# Designing a nanobody against a bacterial HicA-family toxin

The target is a bacterial toxin of the HicA family, the toxic half of a toxin-antitoxin pair. The binder is a nanobody, a single antibody domain that usually grips its target through three loops: CDR1, CDR2 and CDR3. Every structure and every binding change described here was computed by a prediction model, not measured in a laboratory.

Target sequence: MHKLKPLKPEKIVGALKKLGFTLVRQSGSHAVYRHSDGRWTTVSIHKGKDVSKGVLRKILKDVGLNMEGFKKYL

Starting nanobody: QVQLQESGGGLVQAGGSLRLTCALSERISSLNGVGWFRQPPGKEREFVASLRVRDDSTHYTDSVKGRFTISRDNAENTLYLQMNSLKTEDTAVYYCAARRLGDDLGEGYFKYWGQGTQVTVSS

The two are predicted to dock like this:
Amino acid sequence: MHKLKPLKPEKIVGALKKLGFTLVRQSGSHAVYRHSDGRWTTVSIHKGKDVSKGVLRKILKDVGLNMEGFKKYL
Amino acid sequence: QVQLQESGGGLVQAGGSLRLTCALSERISSLNGVGWFRQPPGKEREFVASLRVRDDSTHYTDSVKGRFTISRDNAENTLYLQMNSLKTEDTAVYYCAARRLGDDLGEGYFKYWGQGTQVTVSS
């Protein structure tokens, strides 16, 4: 299994938009994205910094995908 | 395969209450998410409520907030929808739904569906 390269918040937000999520609230560095089917997740946006693997795993669970499935939207 | 079966539907007067039950073939803790949808007469199926298994957080469509409550039992095989202050607009076939982590997204997040239970709210 190839090691996933670190991801910047912009890449994750791009994938969320392709998955049908929209920004519904932002407070400082924390942005809340929601889908019409009730899913939601929070992305910490720190310019120039990669999202930690723990945060990425949380986001994957929130959107219902494993990494293989999520890569299709990157 | 997750099998789901709804029950508890029926005829109720406006202002009344009804509790829907969804029996699942496996523990909710093994799933990614569970939820309730409804299909009003002549309309497409629409989202009602969801429960995120990771942290038990809930989300509701605006028209049911404060009136409907999604919950699950301690044995994790049963999902509920408590419906209070029912309105004629709540008349629909209600479906419970579920998702496993990593399932194909196909036509949406929820992949497994029950057959539905009719709720009719009379004035």

Residues are numbered sequentially along each chain, not by an antibody scheme.

In its predicted pose, the starting nanobody lay across a strand, a helix and the loops beside them. In CDR2, binder R52 packed against target W40 and formed a salt bridge with target D62, while its side chain hydrogen-bonded to the backbone of W40. Binder R54 also paired with D62, and H59 rested on target R34 and G38. In CDR1, the side chain of N32 hydrogen-bonded to the backbone of target K61. CDR3 covered the loop around target G64 and L65 with L101, G102 and L105, and Y109 lay against target R39, V63 and G64. Framework residue F47 sat on target D37 and G38.

Each mutant below was built on the best design so far and compared with it.

## 1. H59L

This mutant replaced the histidine at position 59, in CDR2, with leucine. Its predicted binding was improved, so H59L was carried forward. H59 had packed on target R34 and G38; L59 kept both and added W40. A likely reason is that leucine, being greasy and uncharged, is a better companion for the large tryptophan ring than the more polar histidine. Nearby changes were mixed: CDR3 residue D103 gained a backbone hydrogen bond to target K72, while L101 lost its packing on K61.

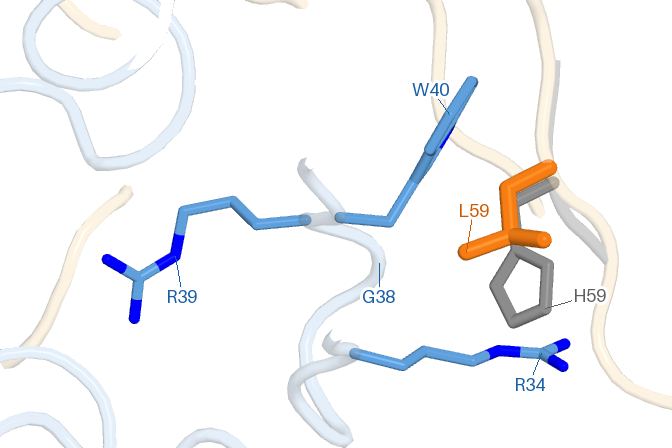
Close-up of H59L near target R34, G38, R39 and W40, with the old side chain in gray, the new one in orange and the target's residues in blue. Only one of the repeated predictions is pictured each time, with dashes for its possible hydrogen bonds; the description keeps to bonds found in a majority of the models.

## 2. G33Y

Here the glycine at position 33, in CDR1, became tyrosine. The mutant scored far below the best design so far and was set aside. G33 had made no steady contact with the target. Y33 made several, packing on target R39, W40 and D62 and hydrogen-bonding through its side chain to the backbone of W40 and D62. Meanwhile, CDR3 lost ground: L101 came away from G64 and L65, and G102 lost a backbone hydrogen bond with N66. Perhaps the bulky new ring cost more in CDR3 than it earned in CDR1.

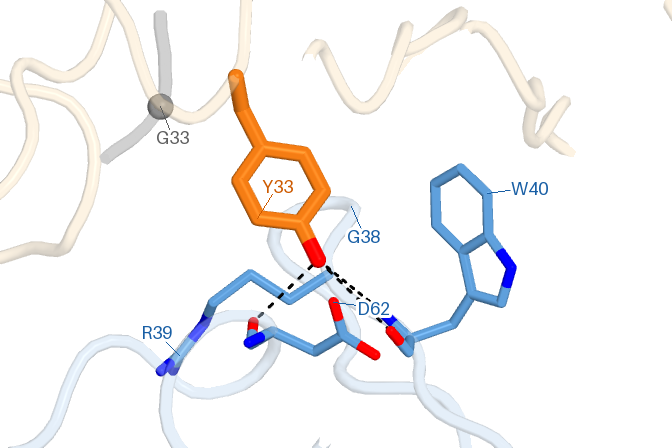
Close-up of G33Y near target G38, R39, W40 and D62.

## 3. S57D and Y109K

This mutant paired S57D in CDR2 with Y109K in CDR3. It outperformed the best design so far in silico, and both mutations were carried forward. D57 packed on target W40 just as S57 had. Y109 had covered target R39, V63 and G64, whereas K109 only grazed D37 and R39. Around them, framework F37 settled on D37, R99 moved onto R39, and E107 gained a backbone hydrogen bond to R39, but three other CDR3 hydrogen bonds disappeared. These contacts do not clearly explain the gain, and the two mutations were not tested separately.

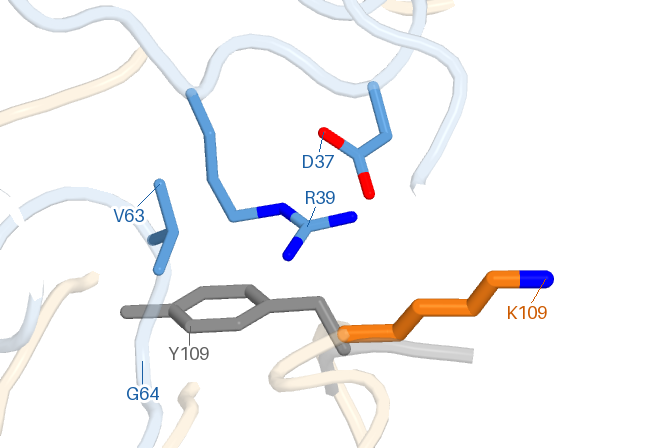
Close-up of Y109K near target D37, R39, V63 and G64.

## 4. G106N and G108L

Two CDR3 glycines were replaced, one by asparagine and the other by leucine. The pair was predicted to destabilize the complex strongly, so neither was kept. G106 had made a backbone hydrogen bond to target Y73, which N106 lost. L108 kept the backbone hydrogen bond that G108 made to R39 and also packed on L65, but neighboring E107 lost its own backbone bond to R39. One plausible reading is that side chains at these positions disturb a stretch of loop that binds through its backbone.

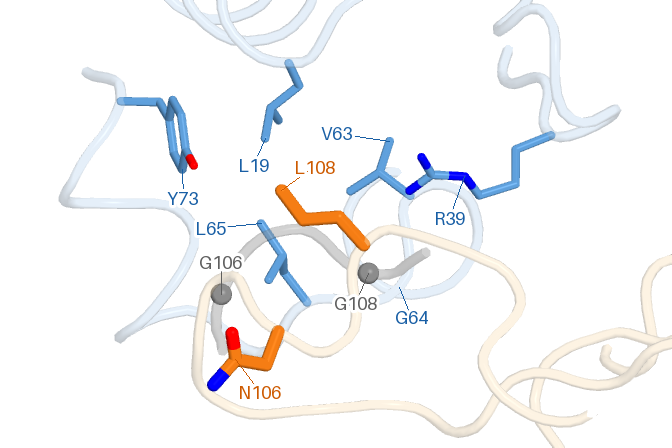
Close-up of G106N and G108L near target L19, R39, V63, G64, L65 and Y73.

## 5. R52N and R99V

This mutant changed two arginines, R52 in CDR2 to asparagine and R99 in CDR3 to valine. Predicted binding was greatly reduced, and the best design so far stood. R52 had packed on target W40, hydrogen-bonded to its backbone and formed a salt bridge with D62; R99 had packed on R39. The model could not place the mutant reliably, so its new contacts cannot be read. Asparagine carries no charge to pair with D62, which may be part of the problem, though R99V could also have contributed.

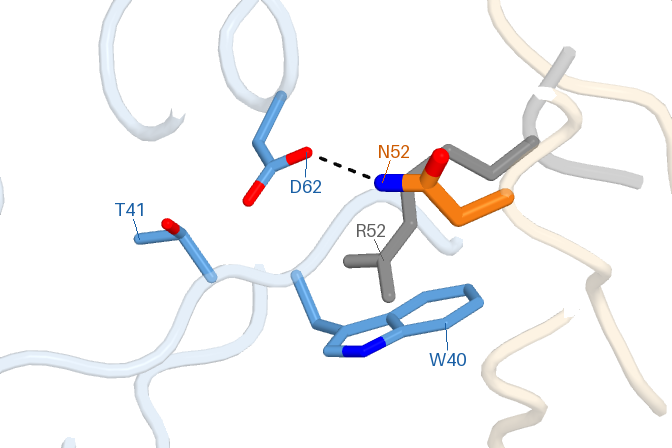
Close-up of R52N near target W40, T41 and D62.

## 6. L59Y, L101I, G106N and G108R

One CDR2 mutation, L59Y, was combined with three in CDR3. The combination was computed to be highly unfavorable and was dropped. Y59 still packed on target R34, G38 and W40 and added a side-chain hydrogen bond to R34. I101 kept the contacts of L101 with K61, G64 and L65 and reached N66. The losses lay elsewhere: positions 106, 107 and 108 gave up their backbone hydrogen bonds to Y73 and R39, and the whole pose shifted. The positive charge of R108, introduced close to target R39, may have been unwelcome, but four mutations together leave the cause open.

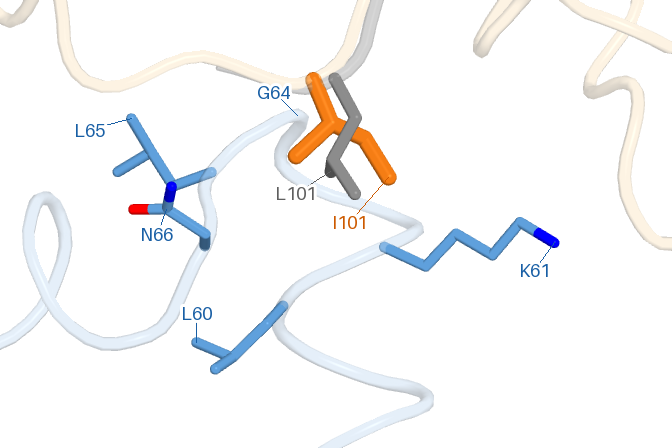
Close-up of L101I near target L60, K61, G64, L65 and N66.

## 7. S50Q, G106F, G108K and K109D

This mutant joined S50Q in CDR2 to three CDR3 mutations. It scored far below the best design so far, which remained in place. Q50 kept the side-chain hydrogen bond to the backbone of target G38 but lost the packing there. F106 lost the bond to Y73, and K108 exchanged its backbone bond to R39 for packing on L19 and L65. D109 gained a salt bridge with R39, yet it also sat near D37, where two negative charges would be expected to repel. No single mutation can be blamed.

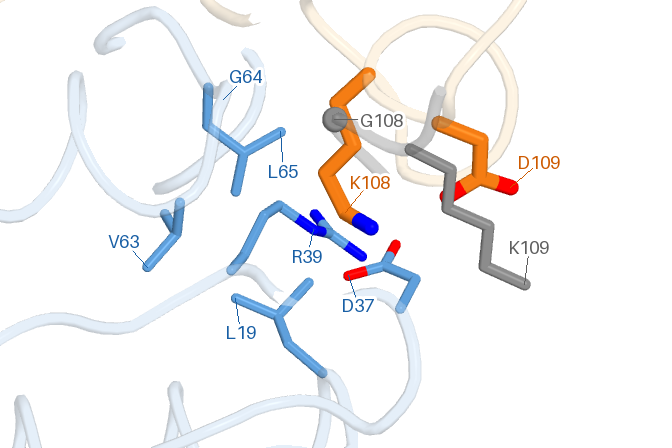
Close-up of G108K and K109D near target L19, D37, R39, V63, G64 and L65.

## 8. N32F, R54K, L59I and G106D

These four mutations touched all three CDRs. Together they markedly underperformed the best design so far in silico and were discarded. The residues replaced had done varied work: N32 hydrogen-bonded through its side chain to the backbone of target K61, R54 packed on K58 and K61 and paired with D62, L59 covered R34, G38 and W40, and G106 made its backbone bond to Y73. No dependable pose emerged for the mutant, so the contacts cannot show which change mattered.

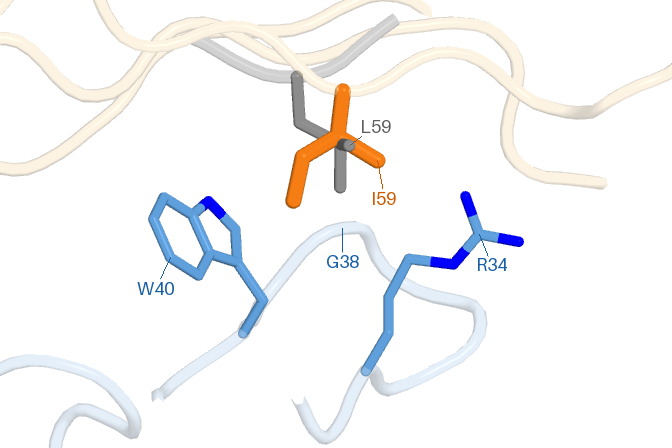
Close-up of L59I near target R34, G38 and W40.

## 9. R54K

This mutant made one change, in CDR2, from arginine to lysine. Although the charge was conserved, predicted binding was greatly reduced and R54 was retained. R54 had packed on target K58 and K61 while forming a salt bridge with D62. With lysine, the model no longer settled on a reliable arrangement. Positive charge alone was apparently not enough; the larger, flatter charged group of arginine may suit this helix better.

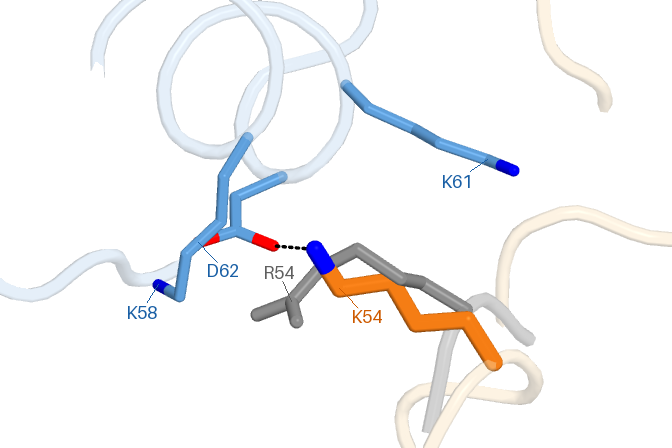
Close-up of R54K near target K58, K61 and D62.

## 10. R99K and G102A

Both mutations were in CDR3, and both were small in chemical terms. The mutant was nevertheless predicted to destabilize the complex severely, and neither change was kept. R99 had packed on target R39, and G102 had shared a backbone-to-backbone hydrogen bond with target G64. The mutant's placement was too uncertain to compare. Even alanine's small methyl group might crowd a close backbone contact, but the role of R99K was not separated out.

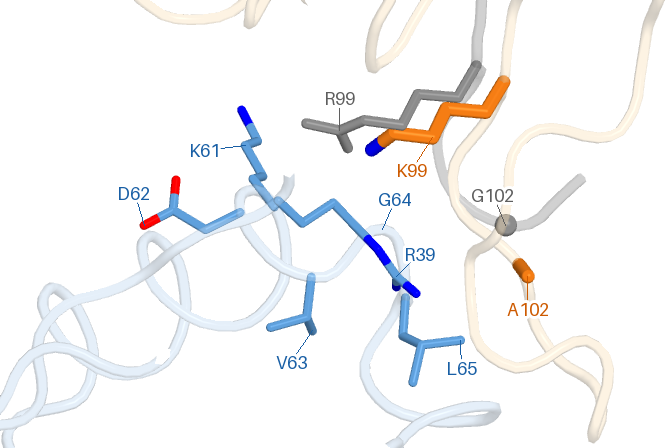
Close-up of R99K and G102A near target R39, K61, D62, V63, G64 and L65.

## 11. N32D, L59H, E107R and K109Y

This mutant restored the starting residues at positions 59 and 109 and added N32D and E107R. It was computed to be strongly unfavorable, leaving the best design so far unchanged. N32 had bonded to the backbone of target K61, L59 had packed on R34, G38 and W40, and E107 had made a backbone bond to R39. K109 had only brushed D37 and R39. The model offered no trustworthy pose. E107R does put a positive charge near target R39, a possible source of repulsion, but the four effects cannot be untangled.

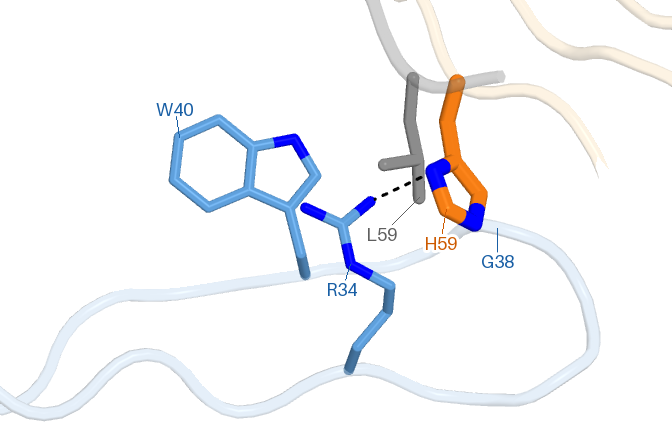
Close-up of L59H near target R34, G38 and W40.

## 12. N32F, L59H, D103Y and F110Y

Here one mutation in CDR1, one in CDR2 and two in CDR3 were combined. Predicted binding fell far below that of the best design so far, and none was adopted. Position 32 gave up a side chain that had hydrogen-bonded to the backbone of target K61, and position 59 gave up the leucine that had covered R34, G38 and W40. D103 had made no steady contact, and F110 had merely skimmed D37. The predicted complex was again too uncertain to interpret, so the cause stays unresolved.

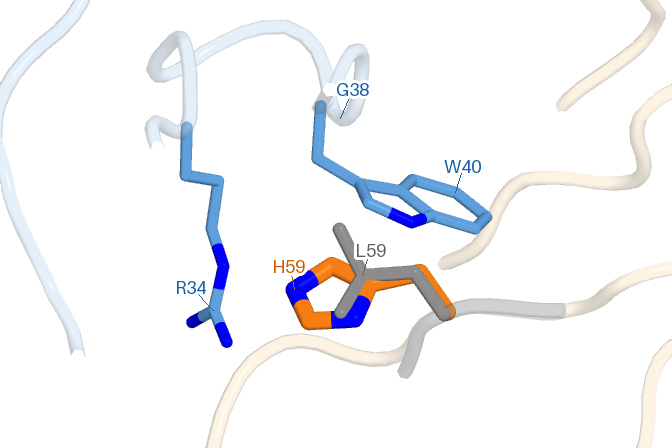
Close-up of L59H near target R34, G38 and W40.

## 13. R100T and G102V

This mutant changed two CDR3 residues near target G64. It scored far below the best design so far and was rejected. R100 had only just reached G64, and T100 made no steady contact at all. The more visible loss was at position 102, where the backbone hydrogen bond with G64 vanished and V102 merely brushed G64 and N66. A new side-chain hydrogen bond from R99 to the backbone of D62 did not make up for it. Valine's bulk may keep the two backbones apart.

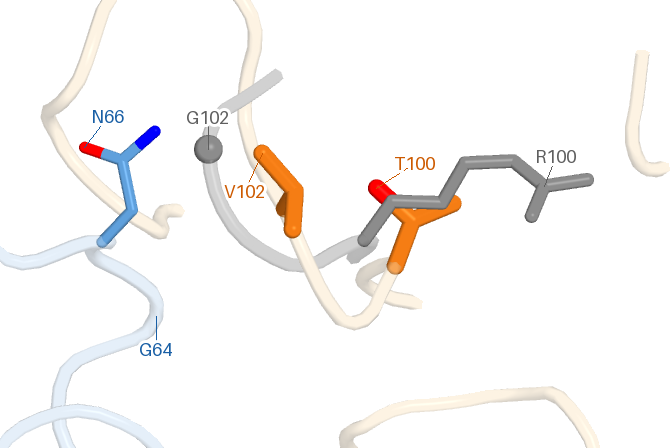
Close-up of R100T and G102V near target G64 and N66.

## 14. S50L, R54D, G106L and E107N

Two CDR2 mutations were joined to two in CDR3. The mutant was predicted to bind much less well, so the best design so far was kept. S50 had hydrogen-bonded to the backbone of target G38, R54 had paired with D62, and G106 and E107 had made backbone bonds to Y73 and R39. No reliable pose replaced them. R54D is the most suspicious change, since it would set a negative charge against target D62, but it was not tested alone.

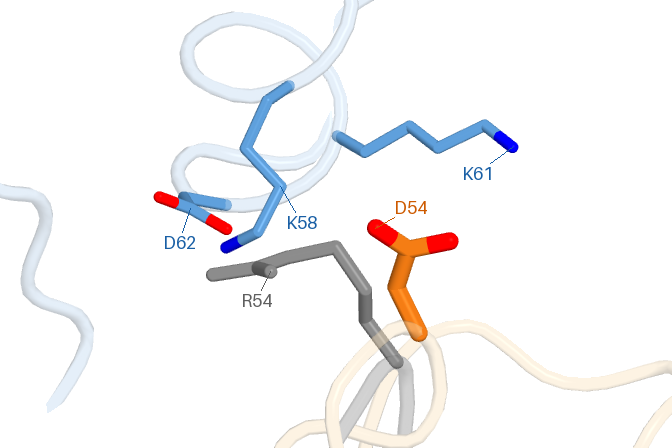
Close-up of R54D near target K58, K61 and D62.

## 15. N32F

This mutant made a single CDR1 change, from asparagine to phenylalanine. In silico it fell far short of the best design so far, and N32 stayed. The side chain of N32 had hydrogen-bonded to the backbone of target K61, something phenylalanine's side chain cannot do. The model found no convincing placement, so whether the ring met anything useful is unknown. The lost hydrogen bond is a reasonable suspect in this setting.

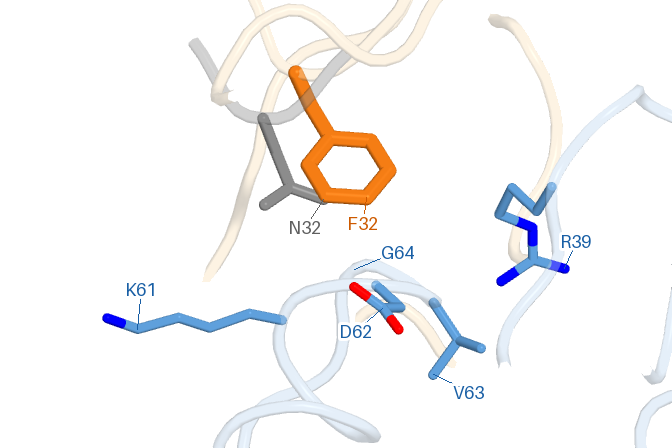
Close-up of N32F near target R39, K61, D62, V63 and G64.

## 16. G106K and G108L

The two CDR3 glycines were changed again, this time to lysine and leucine. The result was a large predicted loss, and both glycines were retained. K106 lost the backbone bond to target Y73. L108 packed on L65 but lost the backbone bond to R39, as did E107 beside it. G102 gained a backbone bond with N66. As before, added side-chain bulk may have disturbed the loop's backbone contacts.

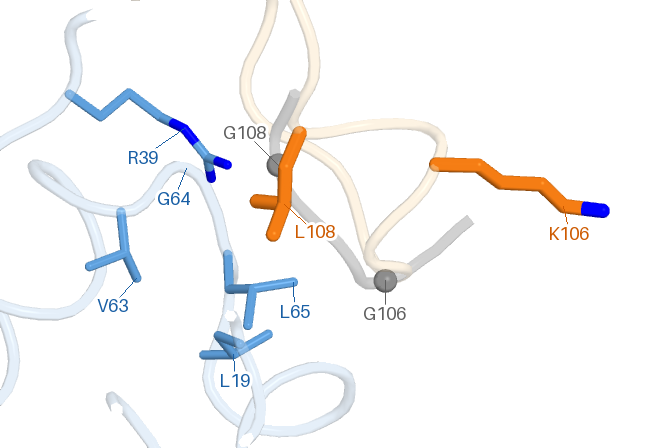
Close-up of G106K and G108L near target L19, R39, V63, G64 and L65.

## 17. R52K, D57S, E107D and G108S

This mutant combined four modest substitutions in CDR2 and CDR3. It was computed to be far less favorable than the best design so far and was not carried forward. On paper, much survived: K52 reproduced every contact of R52 with target W40 and D62, S57 still packed on W40, and S108 kept its backbone bond to R39 while adding a side-chain one. The clearest loss was E107's backbone bond to R39, as D107 only grazed G64. The contacts do not account for so large a drop.

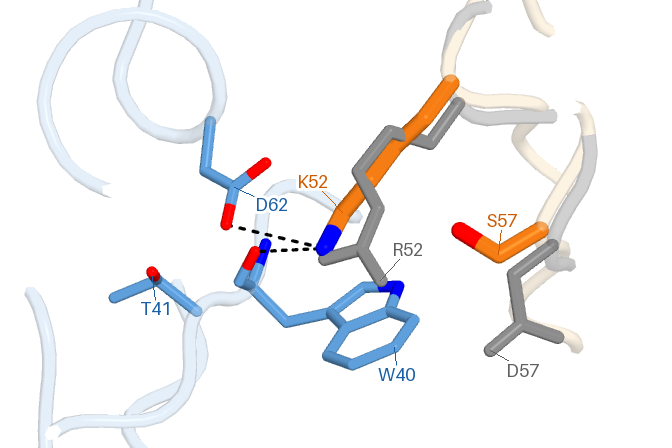
Close-up of R52K and D57S near target W40, T41 and D62.

## 18. N32F, G33Y, K109M and F110H

Two neighboring CDR1 mutations were combined with two in CDR3. This mutant was predicted to stabilize the complex relative to the best design so far, and all four mutations were carried forward. F32 packed on target R39, D62, V63 and G64. Y33 packed on G38, R39 and W40, and its side chain hydrogen-bonded to the backbone of W40 and D62. M109 packed on D37 and R39, which K109 had barely reached, while H110 made no steady contact. The pose also shifted, bringing F47 onto R34 and L59 onto V32. N32F and G33Y had each failed alone in earlier backgrounds, so their benefit seems to depend on company, perhaps because two adjacent rings cover more of the surface together.

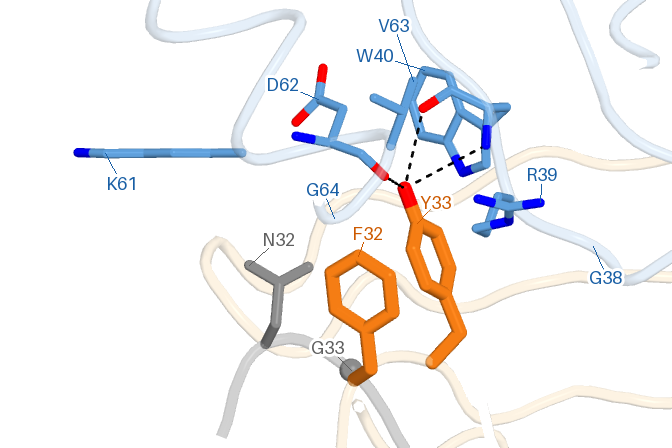
Close-up of N32F and G33Y near target G38, R39, W40, K61, D62, V63 and G64.

## 19. R52T

This mutant replaced the CDR2 arginine at position 52 with threonine. Predicted binding was greatly reduced, and R52 was kept. R52 had packed on target W40 and D62, hydrogen-bonded to the backbone of W40 and formed a salt bridge with D62, despite lying near the like-charged K58. The mutant had no dependable pose. Threonine is shorter and uncharged, so it cannot replace that salt bridge.

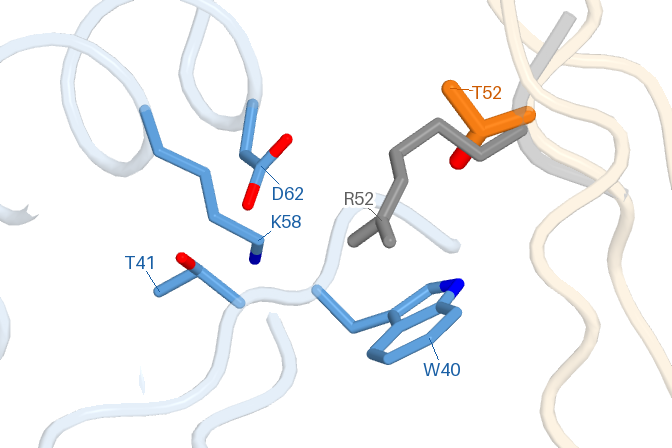
Close-up of R52T, laid onto the earlier design's pose, near target W40, T41, K58 and D62.

## The best design

The best design overall was mutant 18, which scored far above the starting nanobody. It carries N32F, G33Y, S57D, H59L, Y109M and F110H.

Final nanobody: QVQLQESGGGLVQAGGSLRLTCALSERISSLFYVGWFRQPPGKEREFVASLRVRDDDTLYTDSVKGRFTISRDNAENTLYLQMNSLKTEDTAVYYCAARRLGDDLGEGMHKYWGQGTQVTVSS

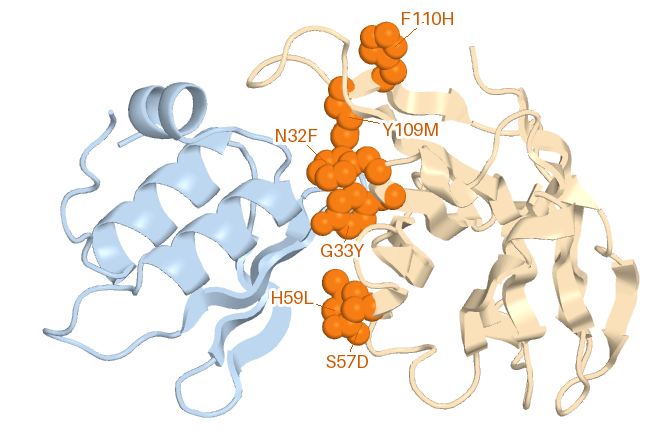
The whole final complex, with the target in pale blue, the binder in pale orange and the side chains that differ from the start shown as orange spheres.

## What this target wants from a binder

The predictions favor two arginines in CDR2, at binder positions 52 and 54, facing target D62. R52T and R54K each failed alone, so position 54 seems to need arginine itself, not just a positive charge. At position 52, lysine kept the contacts but was tried only in a losing combination, so its own effect is unknown.

Beside them, target W40 and R34 favor a greasy side chain at position 59. Leucine improved on histidine in the starting design; isoleucine, tyrosine and a return to histidine appeared only in losing groups, which makes them doubtful but not excluded.

In CDR1, an aromatic pair at positions 32 and 33 is favored over the patch formed by target R39, W40, D62, V63 and G64. Neither ring succeeded alone, and the pair arrived with two CDR3 mutations, so it is best treated as a set. Methionine at position 109, near target D37 and R39, belongs to that set too.

In CDR3, the predictions favor leaving the glycines at 102, 106 and 108 alone. Every mutant that replaced one lost heavily, though always with other mutations present. The things to avoid, then, are losing the arginines that face D62, putting negative charge there, and adding bulk where the loop meets the target through its backbone.